The target is the translesion error-prone DNA polymerase V autoproteolytic subunit from Sphingobacteriales.

Target sequence: MKEITLYKRGTAHTLIPLYAEAIHAGFESPAADYEEARIDLNDYVSKYPAATFFARVTGECMTGSGIYPNDLLVVDKSLTPQQGDIVVGIIDNEFILRSYFKQGNKEYLMPDNNYFKPIERSEVSHFEIWGVVPHSVLDQRRRNGARINRFEQALRR

Starting binder sequence: DNKLFFELFRLLQKLKEEAVAKGKTVEEGKEILRKAYEEYMEKYGDKMSDELKRNIEAMVHIELGHLQWMIEERDSQ

Structure prediction before any mutation:
Amino acid sequence: MKEITLYKRGTAHTLIPLYAEAIHAGFESPAADYEEARIDLNDYVSKYPAATFFARVTGECMTGSGIYPNDLLVVDKSLTPQQGDIVVGIIDNEFILRSYFKQGNKEYLMPDNNYFKPIERSEVSHFEIWGVVPHSVLDQRRRNGARINRFEQALRR
Amino acid sequence: DNKLFFELFRLLQKLKEEAVAKGKTVEEGKEILRKAYEEYMEKYGDKMSDELKRNIEAMVHIELGHLQWMIEERDSQ
């Protein structure tokens, strides 16, 4: 499991308030006055719970797409890979995180990080897509250090 | 360690495809996968770390759920 760690999806339903216009400085829409909007994040991210699982990122091959080590991935096995989709693949007894890319008659598992090489289907003995990643969860506070550094550089000119 | 995991994984992929193609129900298909898992763990379980066993259990759970979806998709069309 070099690039991911597997997690089972829970079955509990937890409805949490969703404020459709909360970002507009406290503006409330008339629709919110009639019904409290609520969301269960598990339901939001999985159309088919039986075909959905979670994985923890441990590799760096998709940092250009904003996916970093320790981020949480939602993996959906009911989805057919489309051009550009981020996928969990299997290459030679290893899980791998890449973007699916077709060009002509060739299929690739593309990294979004220049330090990693593309993998073409014909180059490997076992090339399988286990699931598509439609969602990921990034812990924004883990990014504070890098963000603060960029602000300090910007203020220095 | 990864060898034992992916050997079972590939067996389960084959069994899922066969169960769908042969018109098995969700419960029939799940029983086929569970039996394969049980036989595999009986044969190799003493050679596995606790971490490997937990990873296999998670993978089998995922594959059972996916098989359910595959059969339900088949039966909807």

All structures and binding outcomes here are computed predictions, and none has been tested by experiment.

## Design 1

The F9Y, I62F, G65N variant is dropped, as it is predicted to bind far worse than the starting design. No reliable pose emerges. In the starting binder, Phe9 packs against target Ile90 and Trp130, Ile62 against target Phe53, Lys77 and Trp130, and Gly65 grazes target Ala50 and Ala51. All three replacements are larger, so crowding is plausible, though none can be blamed individually.

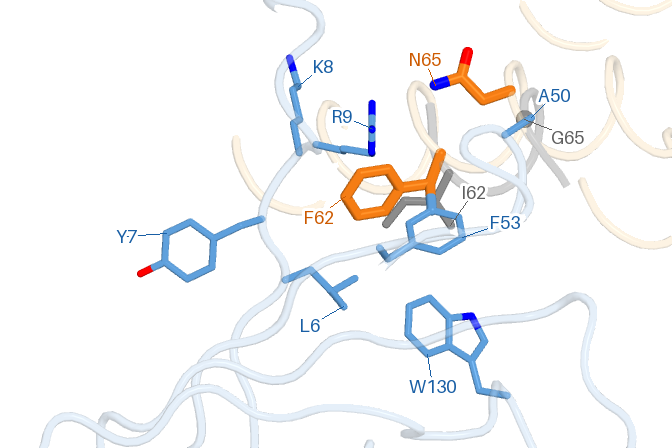
I62F and G65N near target Ala50, Phe53 and Trp130, with old side chains gray, new ones orange and target residues blue. Only one of the repeated predictions is pictured each time, with dashes for its possible hydrogen bonds; the text counts only contacts that most of the models share.

## Design 2

With Q13Y, H61Y and W69Y, the predicted interaction is essentially unaffected, and the starting design stays. Binder Tyr69 keeps the tryptophan's packing on target Tyr48, Ala51 and Ser78 and adds a hydrogen bond to the Ser78 backbone. Binder Tyr61 rests on target Lys8 as histidine did, while Tyr13 finds no steady partner.

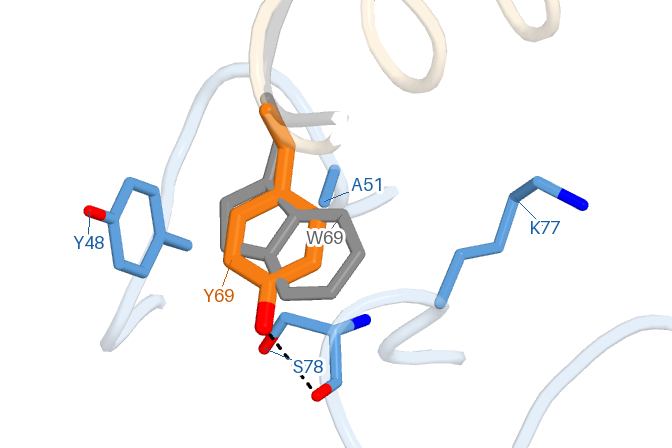
W69Y beside target Tyr48, Ala51, Lys77 and Ser78.

## Design 3

The F9H, W69Y mutant should bind more avidly than the starting design, and both mutations carry forward. Binder His9 retains the packing on target Ile90 and Trp130 and adds a hydrogen bond to Glu128, which suggests that a polar ring suits this partly greasy, partly charged patch. Binder Tyr69 again bonds to the target's Ser78 backbone, although binder His66 loses its backbone bond with target Ala50. Since W69Y brought no net gain in design 2, His9 is the likelier contributor, but it is not tested alone.

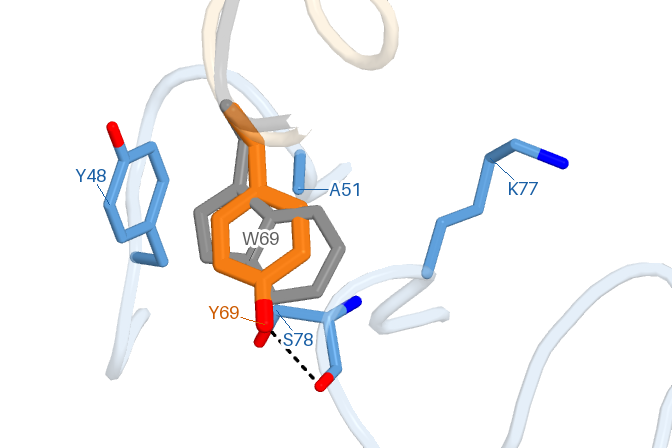
W69Y with target Tyr48, Ala51, Lys77 and Ser78.

## Design 4

Carrying F6Y, the modelled complex appears less stable than the best design so far, which stands. Binder Phe6 lies against target Ile90, Asn93, Glu94 and Phe95. Tyrosine keeps only Ile90 and Asn93, and binder Arg10 loses its hydrogen bond to target Asn93. The added hydroxyl seems to fit poorly in this pose.

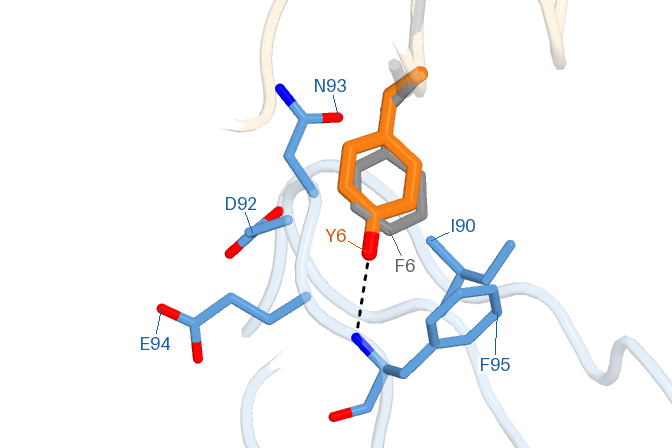
F6Y among target Ile90, Asn93, Glu94 and Phe95.

## Design 5

The H9Q, E63D, Y69F variant is expected to associate about as readily as the best design so far and is not adopted. Binder Gln9 still bonds to target Glu128 but leaves Trp130, as does binder Ile62. The shorter Asp63 gives up glutamate's salt bridge with target Lys77 and hydrogen bond to Trp130. Binder Phe69 still packs on target Tyr48 and Ser78, trading the Ser78 hydrogen bond for a backbone bond to Tyr48. The contacts do not explain why these losses cost so little.

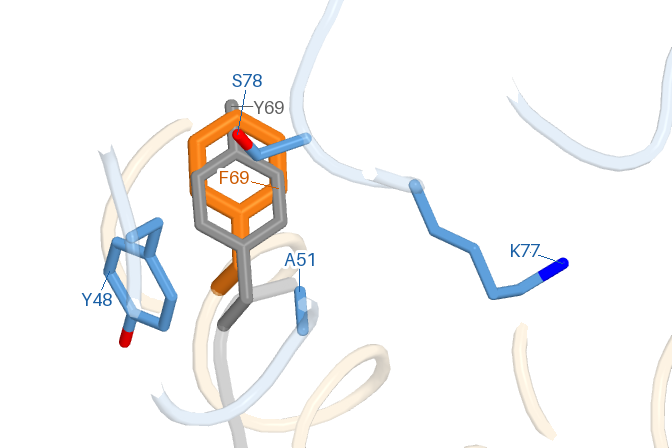
Y69F beside target Tyr48, Ala51 and Ser78.

## Design 6

Under F6H, Q13H and H66M, the predicted interface becomes far weaker, and the mutations are discarded. The model cannot place this binder with confidence. Histidine makes binder position 6 more polar beside target Ile90 and Phe95, and methionine cannot reproduce a histidine side chain's hydrogen bonding, where binder His66 met the target's Lys77 backbone. Either could matter more than replacing Gln13, which only skims the target.

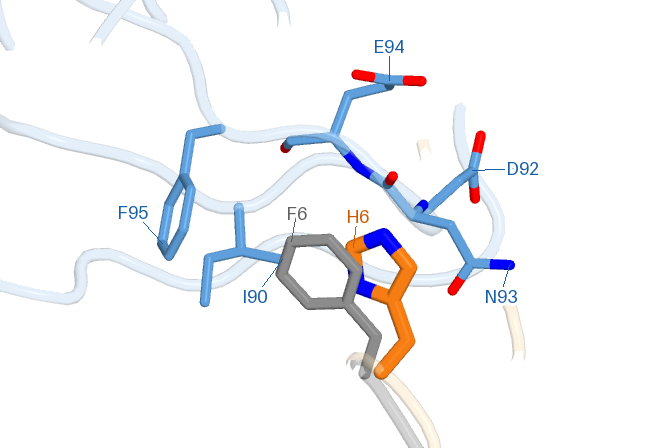
F6H, overlaid on the earlier design's pose, near target Ile90, Asn93 and Phe95.

## Design 7

The F5L variant is a keeper, predicted to bind better than the best design so far. Binder Leu5 holds on to target Phe95 but gives up phenylalanine's contact with Met1. Elsewhere, binder His9 now packs on target Glu128 and binder Met59 on target Trp130. The smaller side chain may let both contacting helices settle more closely.

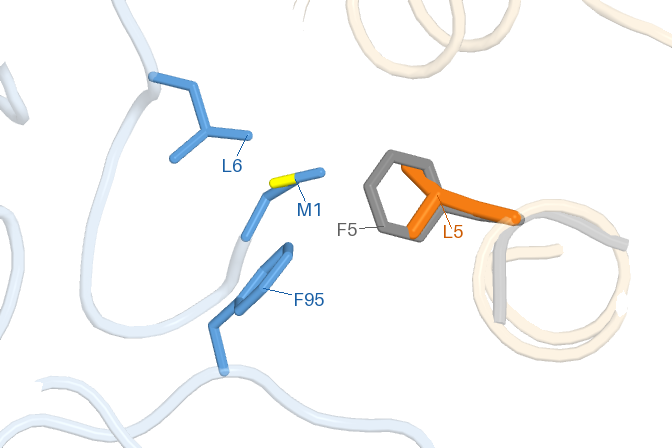
F5L near target Met1, Leu6 and Phe95.

## Design 8

With Y69M, the predicted interaction suffers, so tyrosine stays. Methionine still reaches target Tyr48, Ala51 and Ser78, but the hydrogen bond to Ser78 goes, along with binder Gln68's packing on target Ala50. Tryptophan and phenylalanine were tolerated here without that bond, so the flat aromatic ring is probably the greater loss.

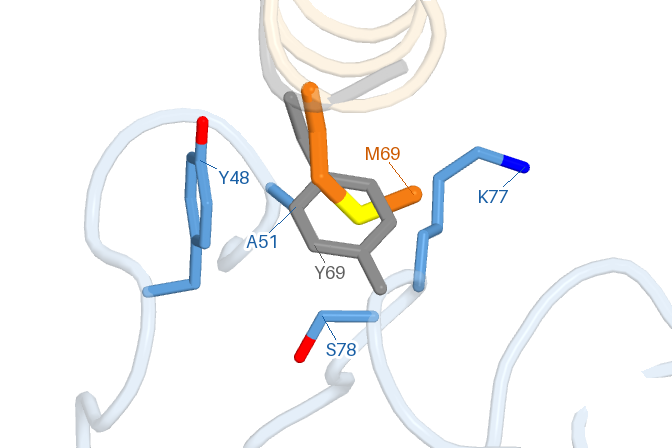
Y69M beside target Tyr48, Ala51 and Ser78.

## Design 9

The F6Q, I62M, E63L mutant should bind far less avidly than the best design so far and is set aside. No dependable pose is found. The binder loses its ring against target Ile90 and Phe95, its branched side chain against target Phe53 and Trp130, and its acid beside target Lys77. These simultaneous changes cannot be disentangled.

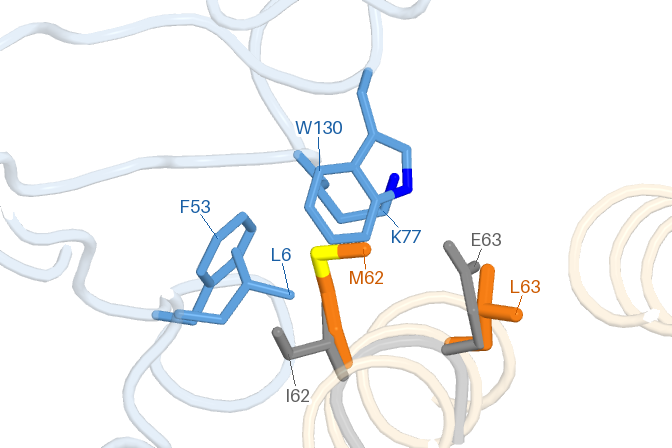
I62M and E63L, overlaid on the earlier design's pose, near target Phe53, Lys77 and Trp130.

## Design 10

Carrying M59R and Y69L, the modelled complex appears far less stable than the best design so far, and neither is kept. Its pose is uncertain. Arginine brings a charge where binder Met59 packed on target Trp130, and leucine removes the ring beside target Tyr48. The latter echoes design 8, though arginine may share the blame.

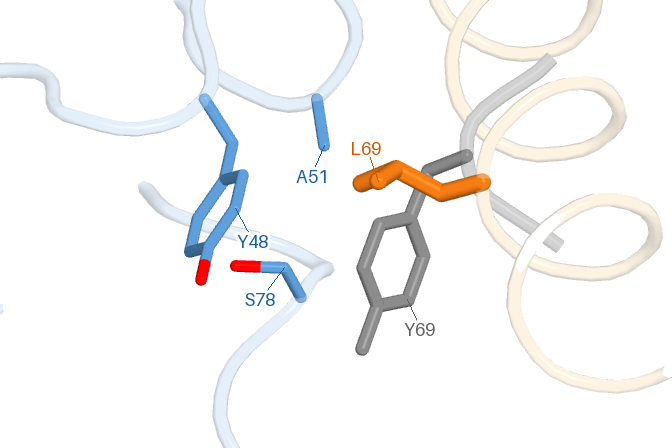
Y69L near target Tyr48, Ala51 and Ser78.

## Design 11

The F6Y, N55D, E57D variant is expected to associate less readily than the best design so far, which remains in place. This time binder Tyr6 keeps all of phenylalanine's partners and bonds to the target's Phe95 backbone. Binder Asp55 gains a salt bridge with target Lys2, and Asp57 preserves the one with target Lys8. Only binder His9's packing on target Glu128 is lost, so the contacts hardly account for the decline.

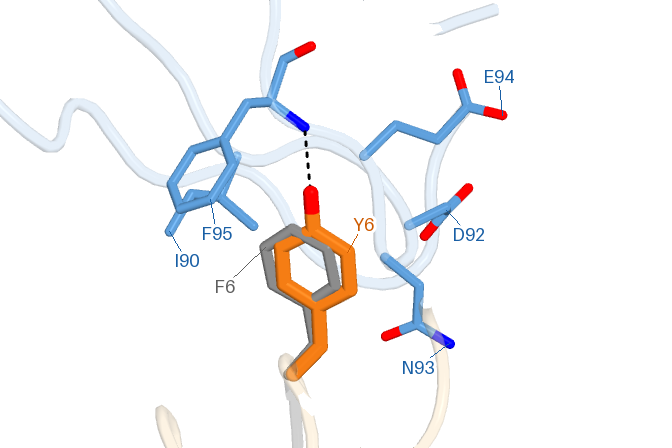
F6Y with target Ile90, Asn93, Glu94 and Phe95.

## Design 12

Under L5R, E63R and E72N, the predicted interface becomes far weaker, and all three are dropped. No credible pose results. Reversing the charge of binder Glu63 probably turns attraction to target Lys77 into repulsion. However, Arg5 also replaces a hydrophobic contact with target Phe95, and Asn72 replaces a glutamate bonded to target Tyr48.

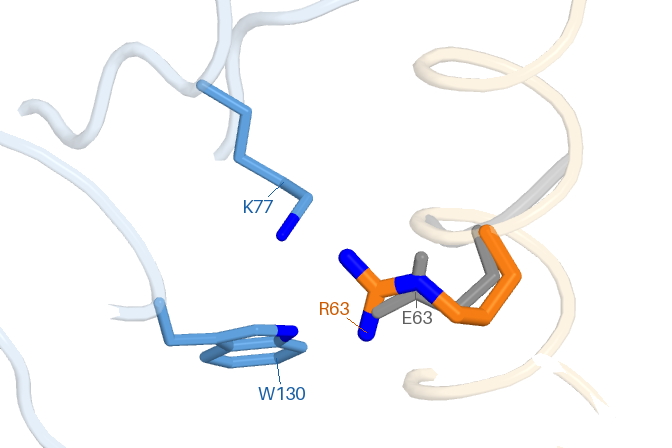
E63R, overlaid on the earlier design's pose, beside target Lys77 and Trp130.

## Design 13

The F6V, R10Y, Q68D variant is dropped, with binding predicted to be worse than for the best design so far. The binder shifts: Val6 leaves target Asn93, Glu94 and Phe95 for Asp92 and His126, keeping Ile90. Binder Tyr10 engages target His126 and Glu128 where arginine bonded to Asn93, and Asp68 largely lets go of target Ala50. New backbone bonds to target Asp92 and Asn93 apparently fail to offset the losses, which include binder His9's bond to target Glu128, its packing on Trp130, and binder Tyr69's bond to target Ser78.

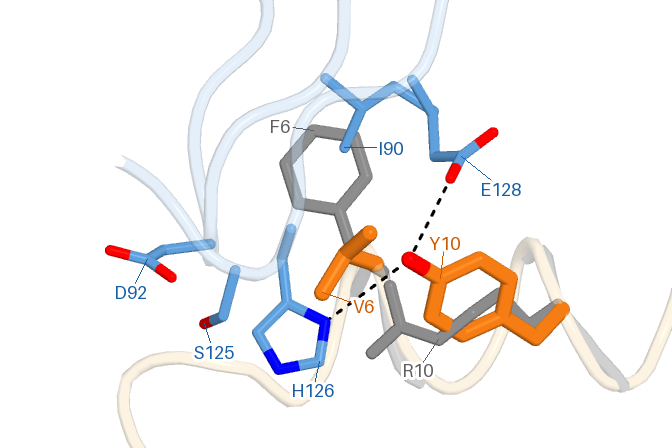
F6V and R10Y near target Asp92, His126 and Glu128, with the old binder overlaid on the new pose.

## Design 14

With F6Y, N55K and H61D, the predicted interaction benefits, and this becomes the best design so far. The pose shifts here too. Binder Tyr6 moves onto target Asp92, His126, Phe127 and Glu128, bonding backbone to backbone with Asp92, while the backbones of binder Asn2 and Leu4 bond to target Asn93.

Binder Lys55, formerly an asparagine with little contact, takes up the patch Phe6 occupied. It packs on target Phe95, bonds to the Asn93 backbone and forms a salt bridge with Glu94. Binder Asp61 adds a salt bridge to the existing packing on target Lys8. The binder's Arg10 and Tyr69 lose their bonds to target Asn93 and Ser78, respectively. F6Y fared worse in designs 4 and 11, so the gain probably depends on its new companions and the altered pose.

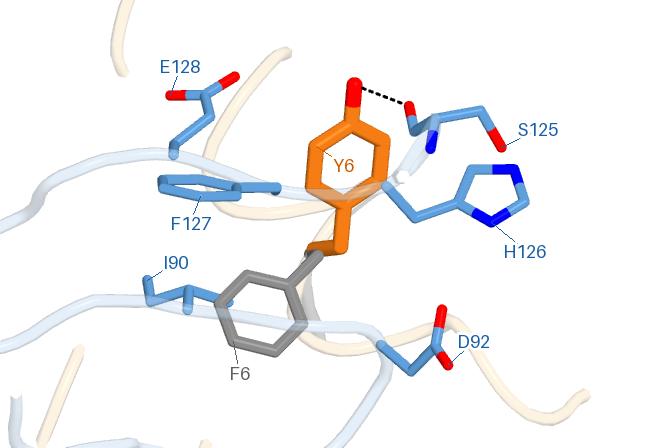
F6Y near target Asp92, His126, Phe127 and Glu128, with the old binder overlaid on the new pose.

## Design 15

The N2H, L4N, Y6L mutant should bind about as well as the best design so far, which is retained. Binder positions 2 and 4 still reach target Asn93 through their backbones, which may explain their tolerance. Binder Leu6 keeps the backbone bond with target Asp92 and exchanges His126 and Phe127 for Ile90. Binder Lys3 trades packing on target His126 for a salt bridge with Asp92.

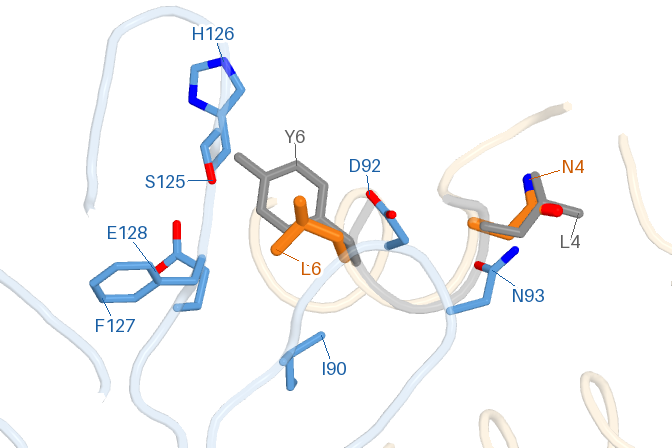
Y6L and L4N near target Ile90, Asp92, Asn93 and His126.

## Design 16

Carrying D1S, K3Y and Q13E, the modelled complex appears more stable than the best design so far, and all three carry forward. Binder Tyr3 packs on target Asp92 and His126, where lysine packed on and bonded to His126 alone. Binder Ser1 loses the backbone bond to target Asn93, and Glu13 only brushes target Lys77 and Glu128. The broad ring is a plausible source of the gain, but no variant isolates it.

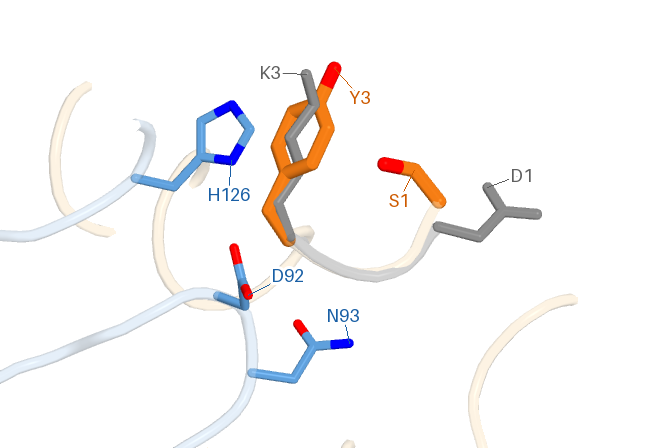
K3Y and D1S near target Asp92, Asn93 and His126.

## Design 17

The L4N, I62L, E73K variant is expected to associate far less readily than the best design so far and is rejected. Binder Leu62 keeps target Phe53 and Trp130 but loses Lys77, and Lys73 drops glutamate's faint contact with target Tyr48. The binder's N-terminus also rearranges: Asn2 and Asn4 lack the backbone bonds to target Asn93, and Tyr3 leaves target Asp92 and His126. Binder Asn4 and Leu5 engage target Asp92 instead. L4N was tolerated in design 15, which casts suspicion on I62L, although the neighbors of Asn4 differ here.

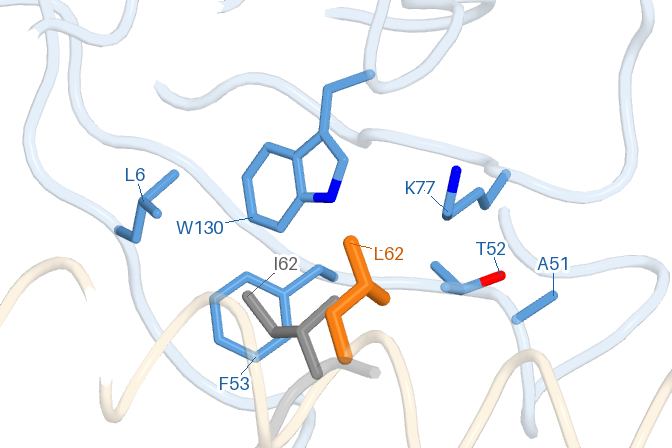
I62L among target Phe53, Lys77 and Trp130.

## What this target wants

Design 16 is the best overall, with a confidently modelled interface and far better predicted binding than the start.

Final binder sequence: SNYLLYELHRLLEKLKEEAVAKGKTVEEGKEILRKAYEEYMEKYGDKMSDELKRKIEAMVDIELGHLQYMIEERDSQ

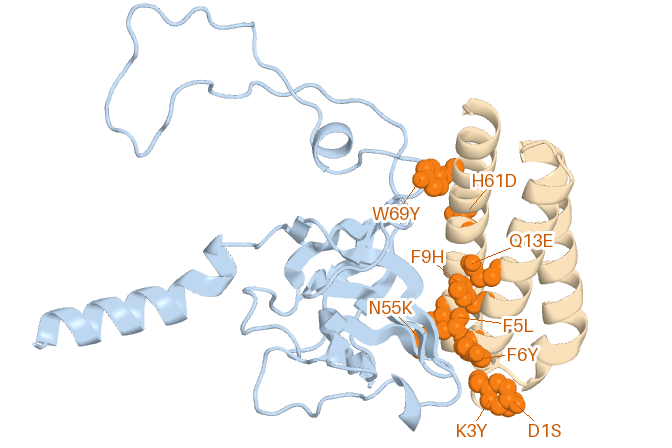
The whole final complex, with the target pale blue, the binder pale orange and side chains that differ from the start as orange spheres.

On the binder's first helix, the predictions favor leucine over phenylalanine at position 5, against target Phe95, and a compact hydrogen-bonding residue such as histidine at 9, beside target Ile90, Glu128 and Trp130. The N-terminal backbone bonds to target Asp92 and Asn93, with Tyr3 lying on target Asp92 and His126. Position 6 depends on the pose: phenylalanine suits the original one, while tyrosine or leucine serves in the final one.

On the third helix, they favor an aromatic ring at binder position 69, against target Tyr48 and Ser78, and complementary charges: Lys55 for target Glu94, Asp61 for target Lys8, and an acid at 63 for target Lys77. Binder Met59 and Ile62 cover target Trp130, and binder His66 holds the target's Lys77 backbone. Every design altering one of those three fares far worse, though always alongside other mutations.

The predictions argue against an aliphatic residue at binder position 69. More tentatively, they disfavor histidine or glutamine at 6 in the original pose, arginine at 5 or 59, loss of the acid at 63, and added bulk at 62 and 65.